User: The target is the DUF6504 domain-containing protein.

Target sequence: MTAMMQETTTAALDEPAEIRFGARGEPLAVRWRDRVWPVAGEVQHWFGRRPWWKAGLPGGRGRASLVETEFWRLPVRAAATSPLRTLELCRDPRTEGWRLAKVTDAA

Starting minibinder: PSLPERRLLLLRRIRDAIGQVEDTIERYEREDGRRYGRAIRELRAVLRSLKRLLREVEAMPGMNAEQLFQAIYEFVSLVFDAADAVRAAQ

Backbone model:
Amino acid sequence: MTAMMQETTTAALDEPAEIRFGARGEPLAVRWRDRVWPVAGEVQHWFGRRPWWKAGLPGGRGRASLVETEFWRLPVRAAATSPLRTLELCRDPRTEGWRLAKVTDAA
Amino acid sequence: PSLPERRLLLLRRIRDAIGQVEDTIERYEREDGRRYGRAIRELRAVLRSLKRLLREVEAMPGMNAEQLFQAIYEFVSLVFDAADAVRAAQ
Repeated sequence: MTAMMQETTTAALDEPAEIRFGARGEPLAVRWRDRVWPVAGEVQHWFGRRPWWKAGLPGGRGRASLVETEFWRLPVRAAATSPLRTLELCRDPRTEGWRLAKVTDAA
Repeated sequence: PSLPERRLLLLRRIRDAIGQVEDTIERYEREDGRRYGRAIRELRAVLRSLKRLLREVEAMPGMNAEQLFQAIYEFVSLVFDAADAVRAAQ
């Protein structure tokens, strides 16, 4: 367990989630599995490219198979004393909502 | 950021949310108050809760981490309630 202080556990997922943003565009919290997870640290925001079949879009043969997708990586907490949990979410173009793509737990 | 800095940030966020909810209620009343009646009622309940939370946080300049987290949790839950009310009205 020498890596316990630095060890993380990452799970890949594909579940619906909601992000609520403040008036200035900052992410405030995620709702996932009917629970609210307040943002509790520095956020990351980027646009990446995903295969269209992972984005839930109709396939396009003969064209670029990647679509630009919005991502957030949000450190969240369940309670004031809980370890941080990092949620990575991507935009769901079908619903204009969000999908939880990864969860990383601190040890 | 320090606990006092995080509290001030929360206060700003609550005040911003109050303004946004007030603006939404006003817009719905102007457009069609009967059509948006349920949404207006739900948003007014959220608004009352936001204003109560604002007073509570303002009254505690020395909040500890647990108190601050609970206030943040209540705040973000109210933001989701407002968003749900708006979504249901579409």

The structures, and the binding outcomes drawn from them, are computed rather than measured.

Can I order F69L with R87H without worrying about losing binding?

Reply: No, predicted binding drops sharply, so the starting design remains the incumbent. On binder helix 3, F69 rests against target P38 and the loop from R77 to A80. Binder R87 forms a salt bridge with target E18, close to the target's positive R20 and R31. The mutant cannot be placed reliably, and this pair alone cannot show which edit is responsible.

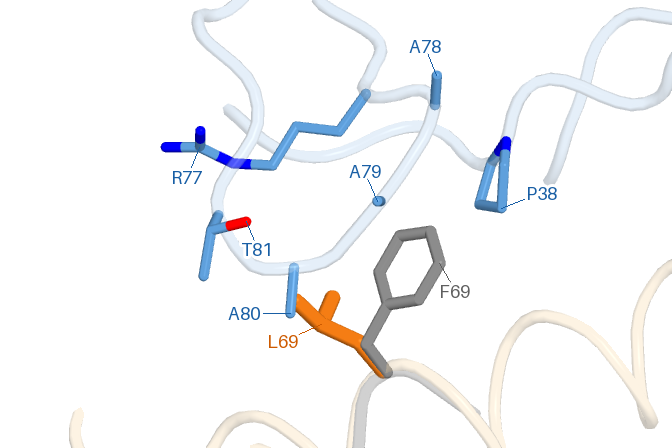
F69L is overlaid on the earlier pose near target P38 and R77 to T81, with the old side chain gray, the new one orange and target residues blue. Here and below, any dashes link polar atoms that lie close in one sampled model; the text counts only contacts that most of the models share.

User: Predict the direction in which F69I shifts affinity.

Reply: Downward; affinity likely falls a long way. Isoleucine is hydrophobic but lacks the broad, flat ring that spans target P38 and the neighboring loop. No dependable binding mode emerges, suggesting that hydrophobicity alone is insufficient here.

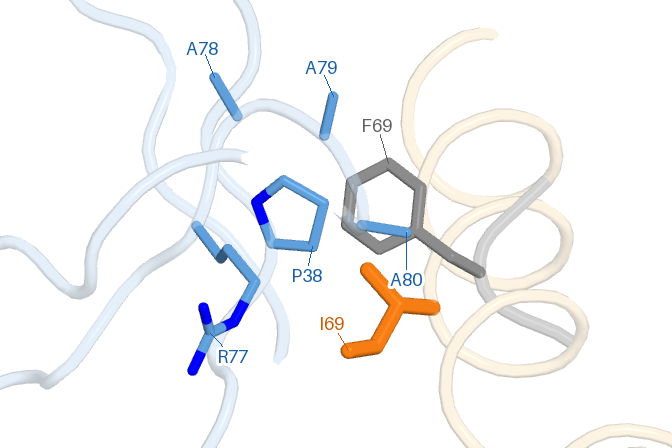
F69I is shown with target P38 and R77 to A80.

User: Is S77E predicted to improve on the incumbent?

Reply: No, it is a large predicted step backward. Binder S77, on helix 3, only grazes target V36, and with glutamate the complex becomes uncertain. A charge may be costly to accommodate beside that nonpolar side chain.

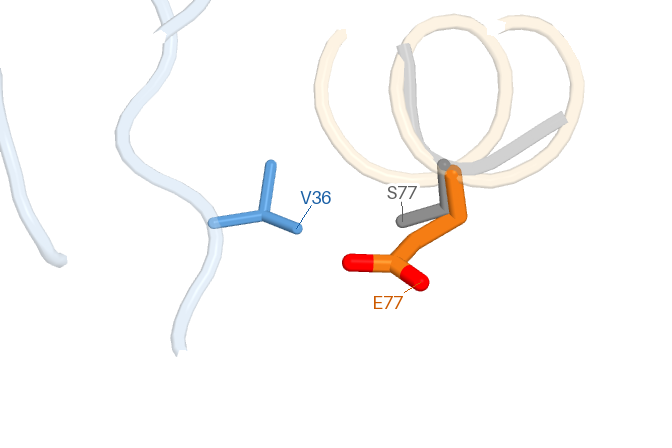
S77E is overlaid on the earlier pose beside target V36.

User: Is binding gained or reduced with F69L alone?

Reply: Greatly reduced, in the prediction. The binder has no clear placement even with its R87 intact, so this edit is enough for a large loss. Leucine and isoleucine both fare badly, which suggests that target P38 and the loop need the ring's size or shape.

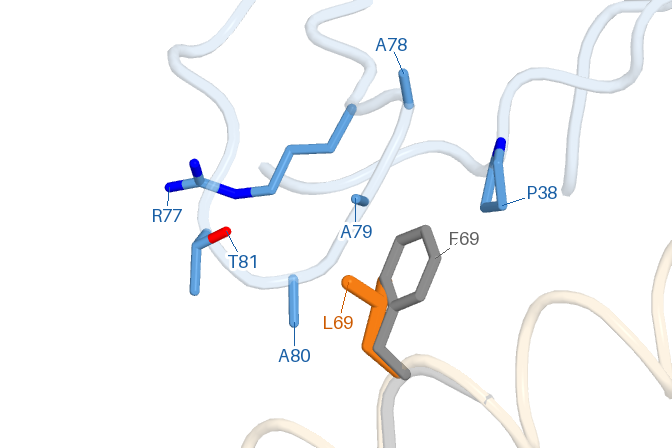
F69L is overlaid on the earlier pose near target P38 and R77 to T81.

User: Does the mutant with Y73Q and R87Q show enhanced affinity over the incumbent?

Reply: No, modelled affinity is much diminished. These helix 3 edits remove an aromatic ring lying against target V36 and P38, along with the charge that pairs with target E18. Either loss could matter, and where the glutamines would sit is unclear.

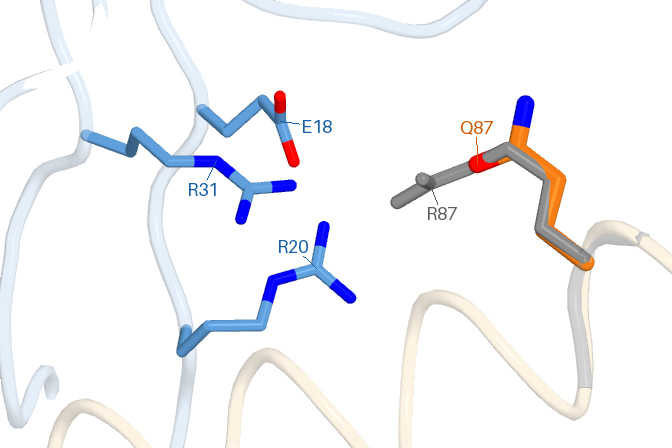
R87Q is overlaid on the earlier pose among target E18, R20 and R31.

User: Can I order F80Y without risking binding?

Reply: No, binding is expected to drop steeply. Binder F80, on helix 3, nestles among target strand residues E18, R20, A29, V30, R31 and V36. Tyrosine adds only a hydroxyl, yet leaves no trustworthy complex. The site may lack room or a hydrogen-bond partner for that group.

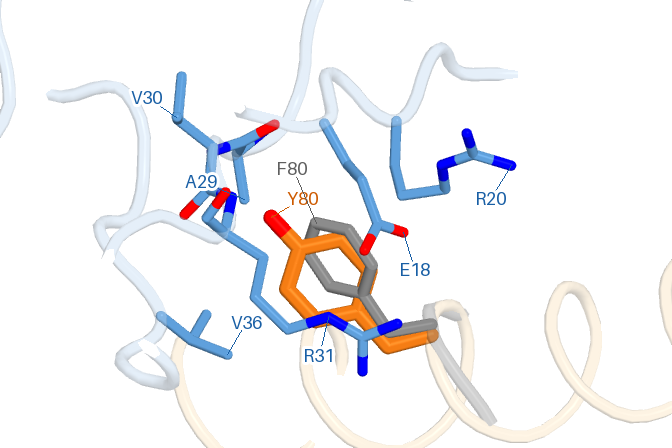
F80Y is overlaid on the earlier pose among target E18, R20, A29 to R31 and V36.

User: Which way does R12P shift affinity?

Reply: Far downward, by the prediction. Binder R12, on helix 1, leans against target R24 despite their shared positive charge. Proline removes that repulsion, but the binder's position becomes doubtful. Lacking a backbone amide hydrogen, proline may distort the helix.

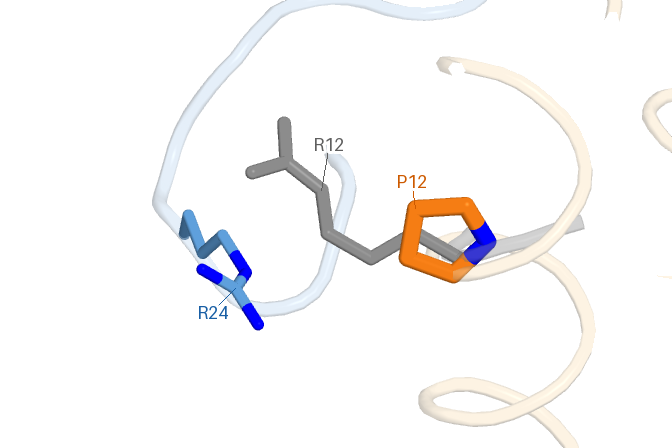
R12P is overlaid on the earlier pose beside target R24.

User: Would D84S be an improvement on the incumbent?

Reply: No, a major setback is expected. Binder D84, on helix 3, makes a salt bridge with target R31 while sitting near the negative target E18. Serine removes both the attraction and the repulsion, and the complex is left poorly defined, suggesting that the bridge matters more.

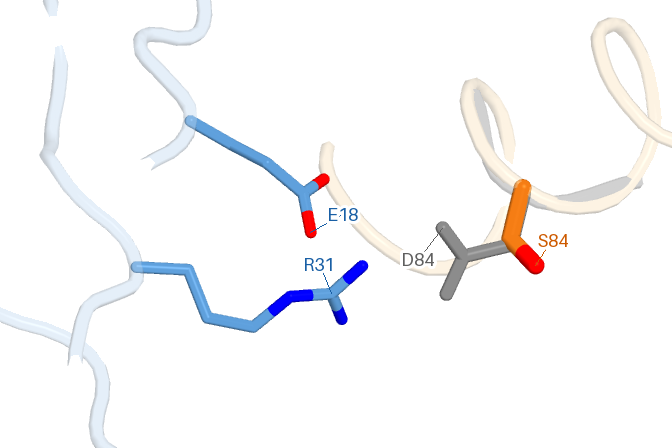
D84S is overlaid on the earlier pose near target E18 and R31.

User: Is binding gained or reduced with Y73P?

Reply: Predicted binding is heavily reduced. The ring that covers target V36 and P38 is gone, and no convincing arrangement remains. Proline may also kink binder helix 3, so lost contact and backbone strain cannot be separated.

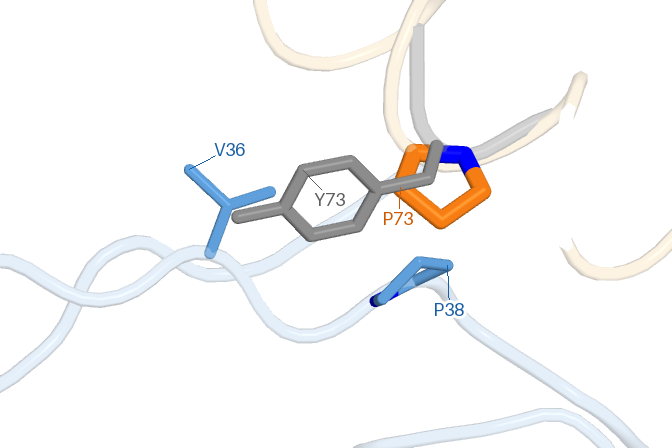
Y73P is overlaid on the earlier pose near target V36 and P38.

User: Does E66M show enhanced affinity over the incumbent?

Reply: No, computed affinity is far lower. Binder E66, on helix 3, only brushes target A80, yet the methionine mutant has no reliable placement. So faint a contact does not explain the loss.

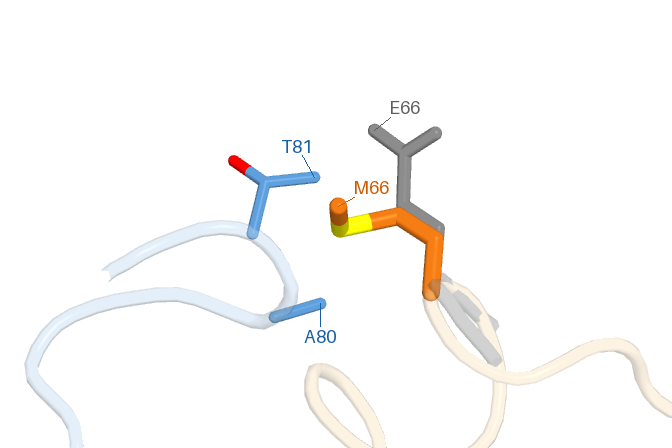
E66M is overlaid on the earlier pose near target A80 and T81.

User: Can I order E66L with S77A and expect to keep binding?

Reply: No, modelled binding falls sharply. Binder E66 and S77 make only glancing contact with target A80 and V36, respectively, and the mutant's interface is unresolved. The contacts offer no explanation, and neither edit can be singled out.

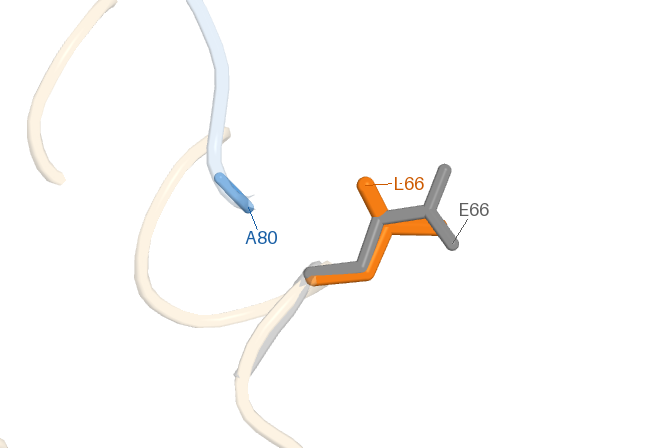
E66L is overlaid on the earlier pose beside target A80.

User: Predict how R7W with D16E shifts affinity.

Reply: Downward; a large drop is likely. On binder helix 1, R7 has no consistent target contact, while D16 touches target A23 and forms a salt bridge with target R24. Glutamate's extra length might upset that pairing, or tryptophan might disturb the binder itself, but the mutant complex is too uncertain to tell.

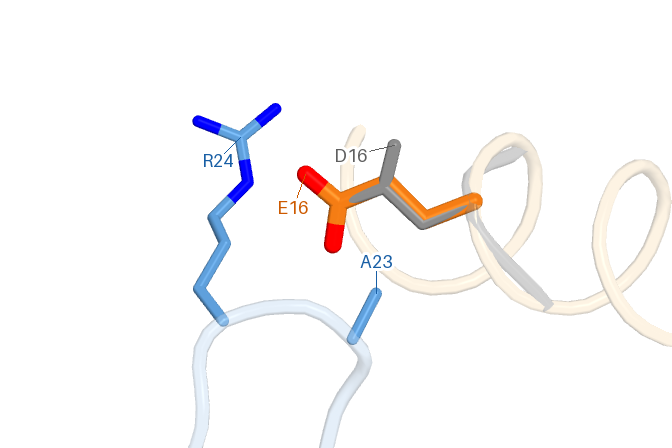
D16E is overlaid on the earlier pose near target A23 and R24.

User: Is E66I predicted to be an improvement?

Reply: No, it is predicted to be much worse. As with methionine, a light touch on target A80 gives way to an ill-defined complex. Bulky hydrophobic side chains may suit this position poorly, though the contacts do not show why.

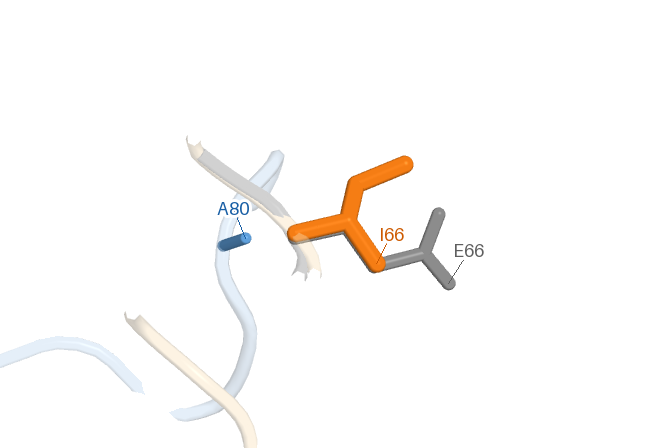
E66I is overlaid on the earlier pose beside target A80.

User: Is binding gained or reduced with F80E?

Reply: Severely reduced, as modelled. A carboxylate replaces the ring that lies on target A29, V30 and V36, near the acidic target E18, and no credible fit is found. Together with F80Y, this suggests that the site tolerates polar groups poorly.

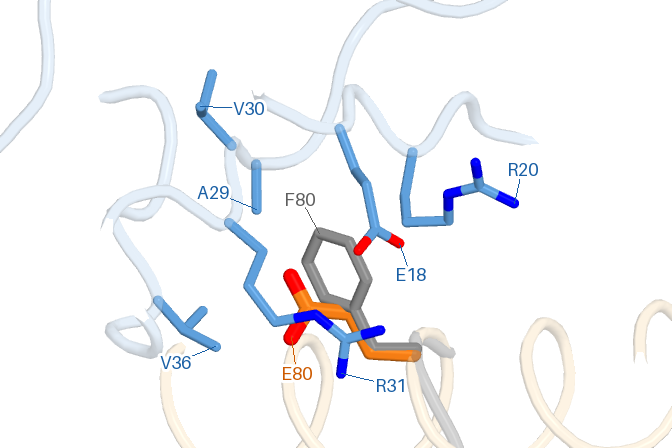
F80E is overlaid on the earlier pose among target E18, R20, A29 to R31 and V36.

User: Does S77I show enhanced affinity over the incumbent?

Reply: Yes, predicted affinity is enhanced, and this mutant becomes the incumbent. Where serine only skims target V36, isoleucine settles against it. A hydrophobic partner for that valine plausibly explains the gain, and fits the poor result with glutamate.

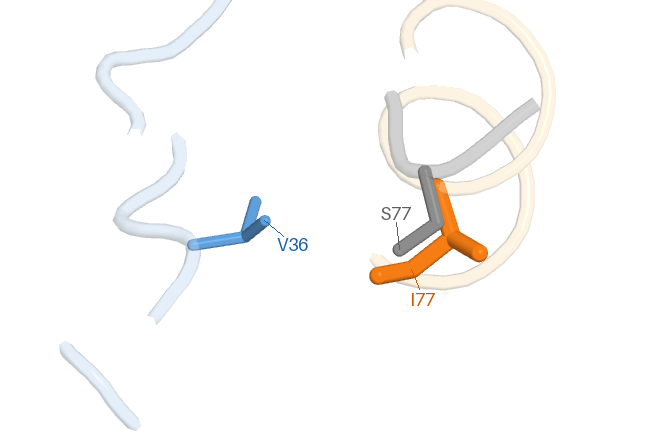
S77I is shown beside target V36.

User: Can I add E66A on top of S77I without worrying about losing binding?

Reply: Yes, binding is expected to improve, and the incumbent now carries both edits. Alanine, like glutamate, only brushes target A80, so the contacts do not explain the gain. Its small size and preference for helices may help. However, the mutants with larger replacements lack S77I, so the comparison with them is imperfect.

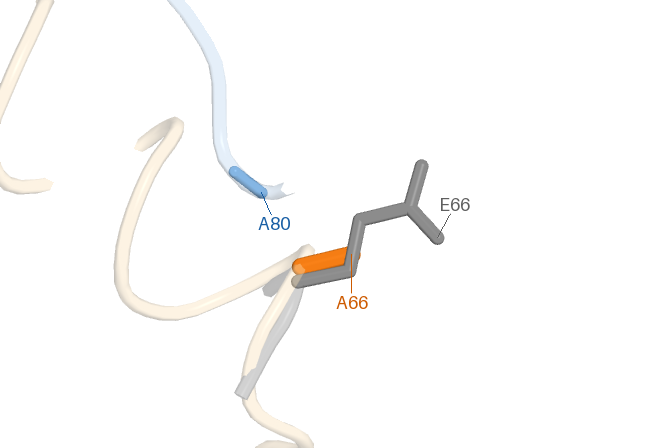
E66A is shown beside target A80.

User: In which direction does A17S with V79E move affinity?

Reply: Upward; predicted affinity rises, and both edits join the incumbent. Binder position 17, on helix 1, has no lasting target contact before or after. On helix 3, E79 keeps valine's contacts with target R20 and L28, and adds a salt bridge and a backbone hydrogen bond with that arginine. Binder R87 also no longer sits close to the like-charged target R20. These changes make V79E a plausible contributor, but neither edit is tested alone.

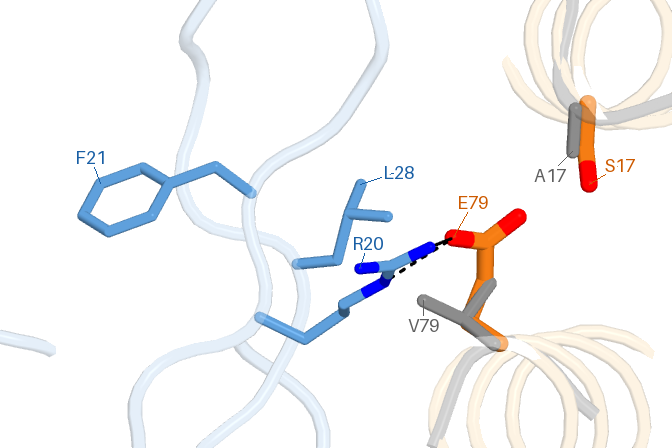
The V79E and A17S mutant is shown with target R20, F21 and L28.

User: Is E79D predicted to improve on the incumbent?

Reply: No, predicted binding is roughly equal, so E79 stays. The shorter aspartate keeps the salt bridge with target R20 but loses the hydrogen bond and the close fit against target R20 and L28. Contacts of binder Q20 with target A23 and binder V76 with target P38 also disappear. The similar outcome suggests that charge matters more than reach here.

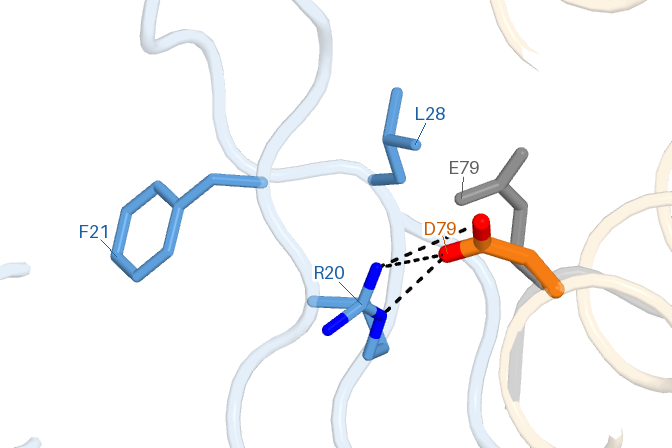
E79D is shown with target R20, F21 and L28.

User: Which design is best overall?

Reply: The incumbent carrying A17S, E66A, S77I and V79E. It is predicted to bind far better than the start, and its interface is modelled with confidence.

Final sequence: PSLPERRLLLLRRIRDSIGQVEDTIERYEREDGRRYGRAIRELRAVLRSLKRLLREVEAMPGMNAAQLFQAIYEFVILEFDAADAVRAAQ

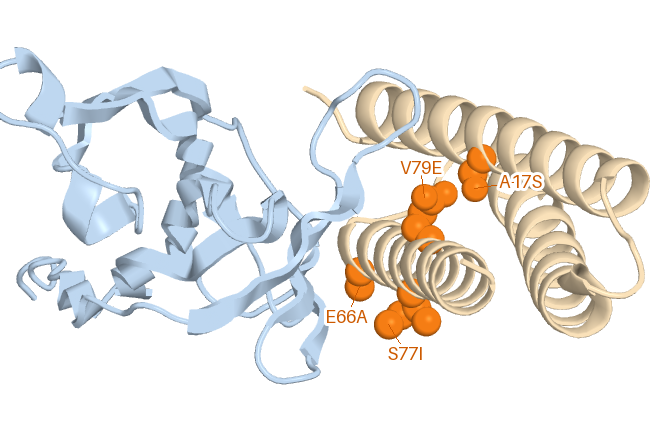
The whole final complex is shown with the target pale blue, the binder pale orange and side chains that differ from the start as orange spheres.

User: What does this target want from a binder?

Reply: The predictions favor a hydrophobic face on binder helix 3, with phenylalanine at 69 against target P38 and the nearby loop, phenylalanine at 80 on the target's strands, and isoleucine at 77 against target V36. Binder Y73, F75 and V76 complete that face, though the last two are untested.

Around it, they favor complementary charges: an acid at binder 79 for target R20, and binder D84 for target R31. Binder R87, R13 and D16 pair with target E18, E26 and R24, respectively, but their individual worth is unknown. Alanine is favored at binder 66, at least alongside I77.

They disfavor aliphatic replacements at binder 69, polar groups at 80, glutamate at 77, bulky hydrophobic residues at 66, serine at 84, and proline within either contacting helix.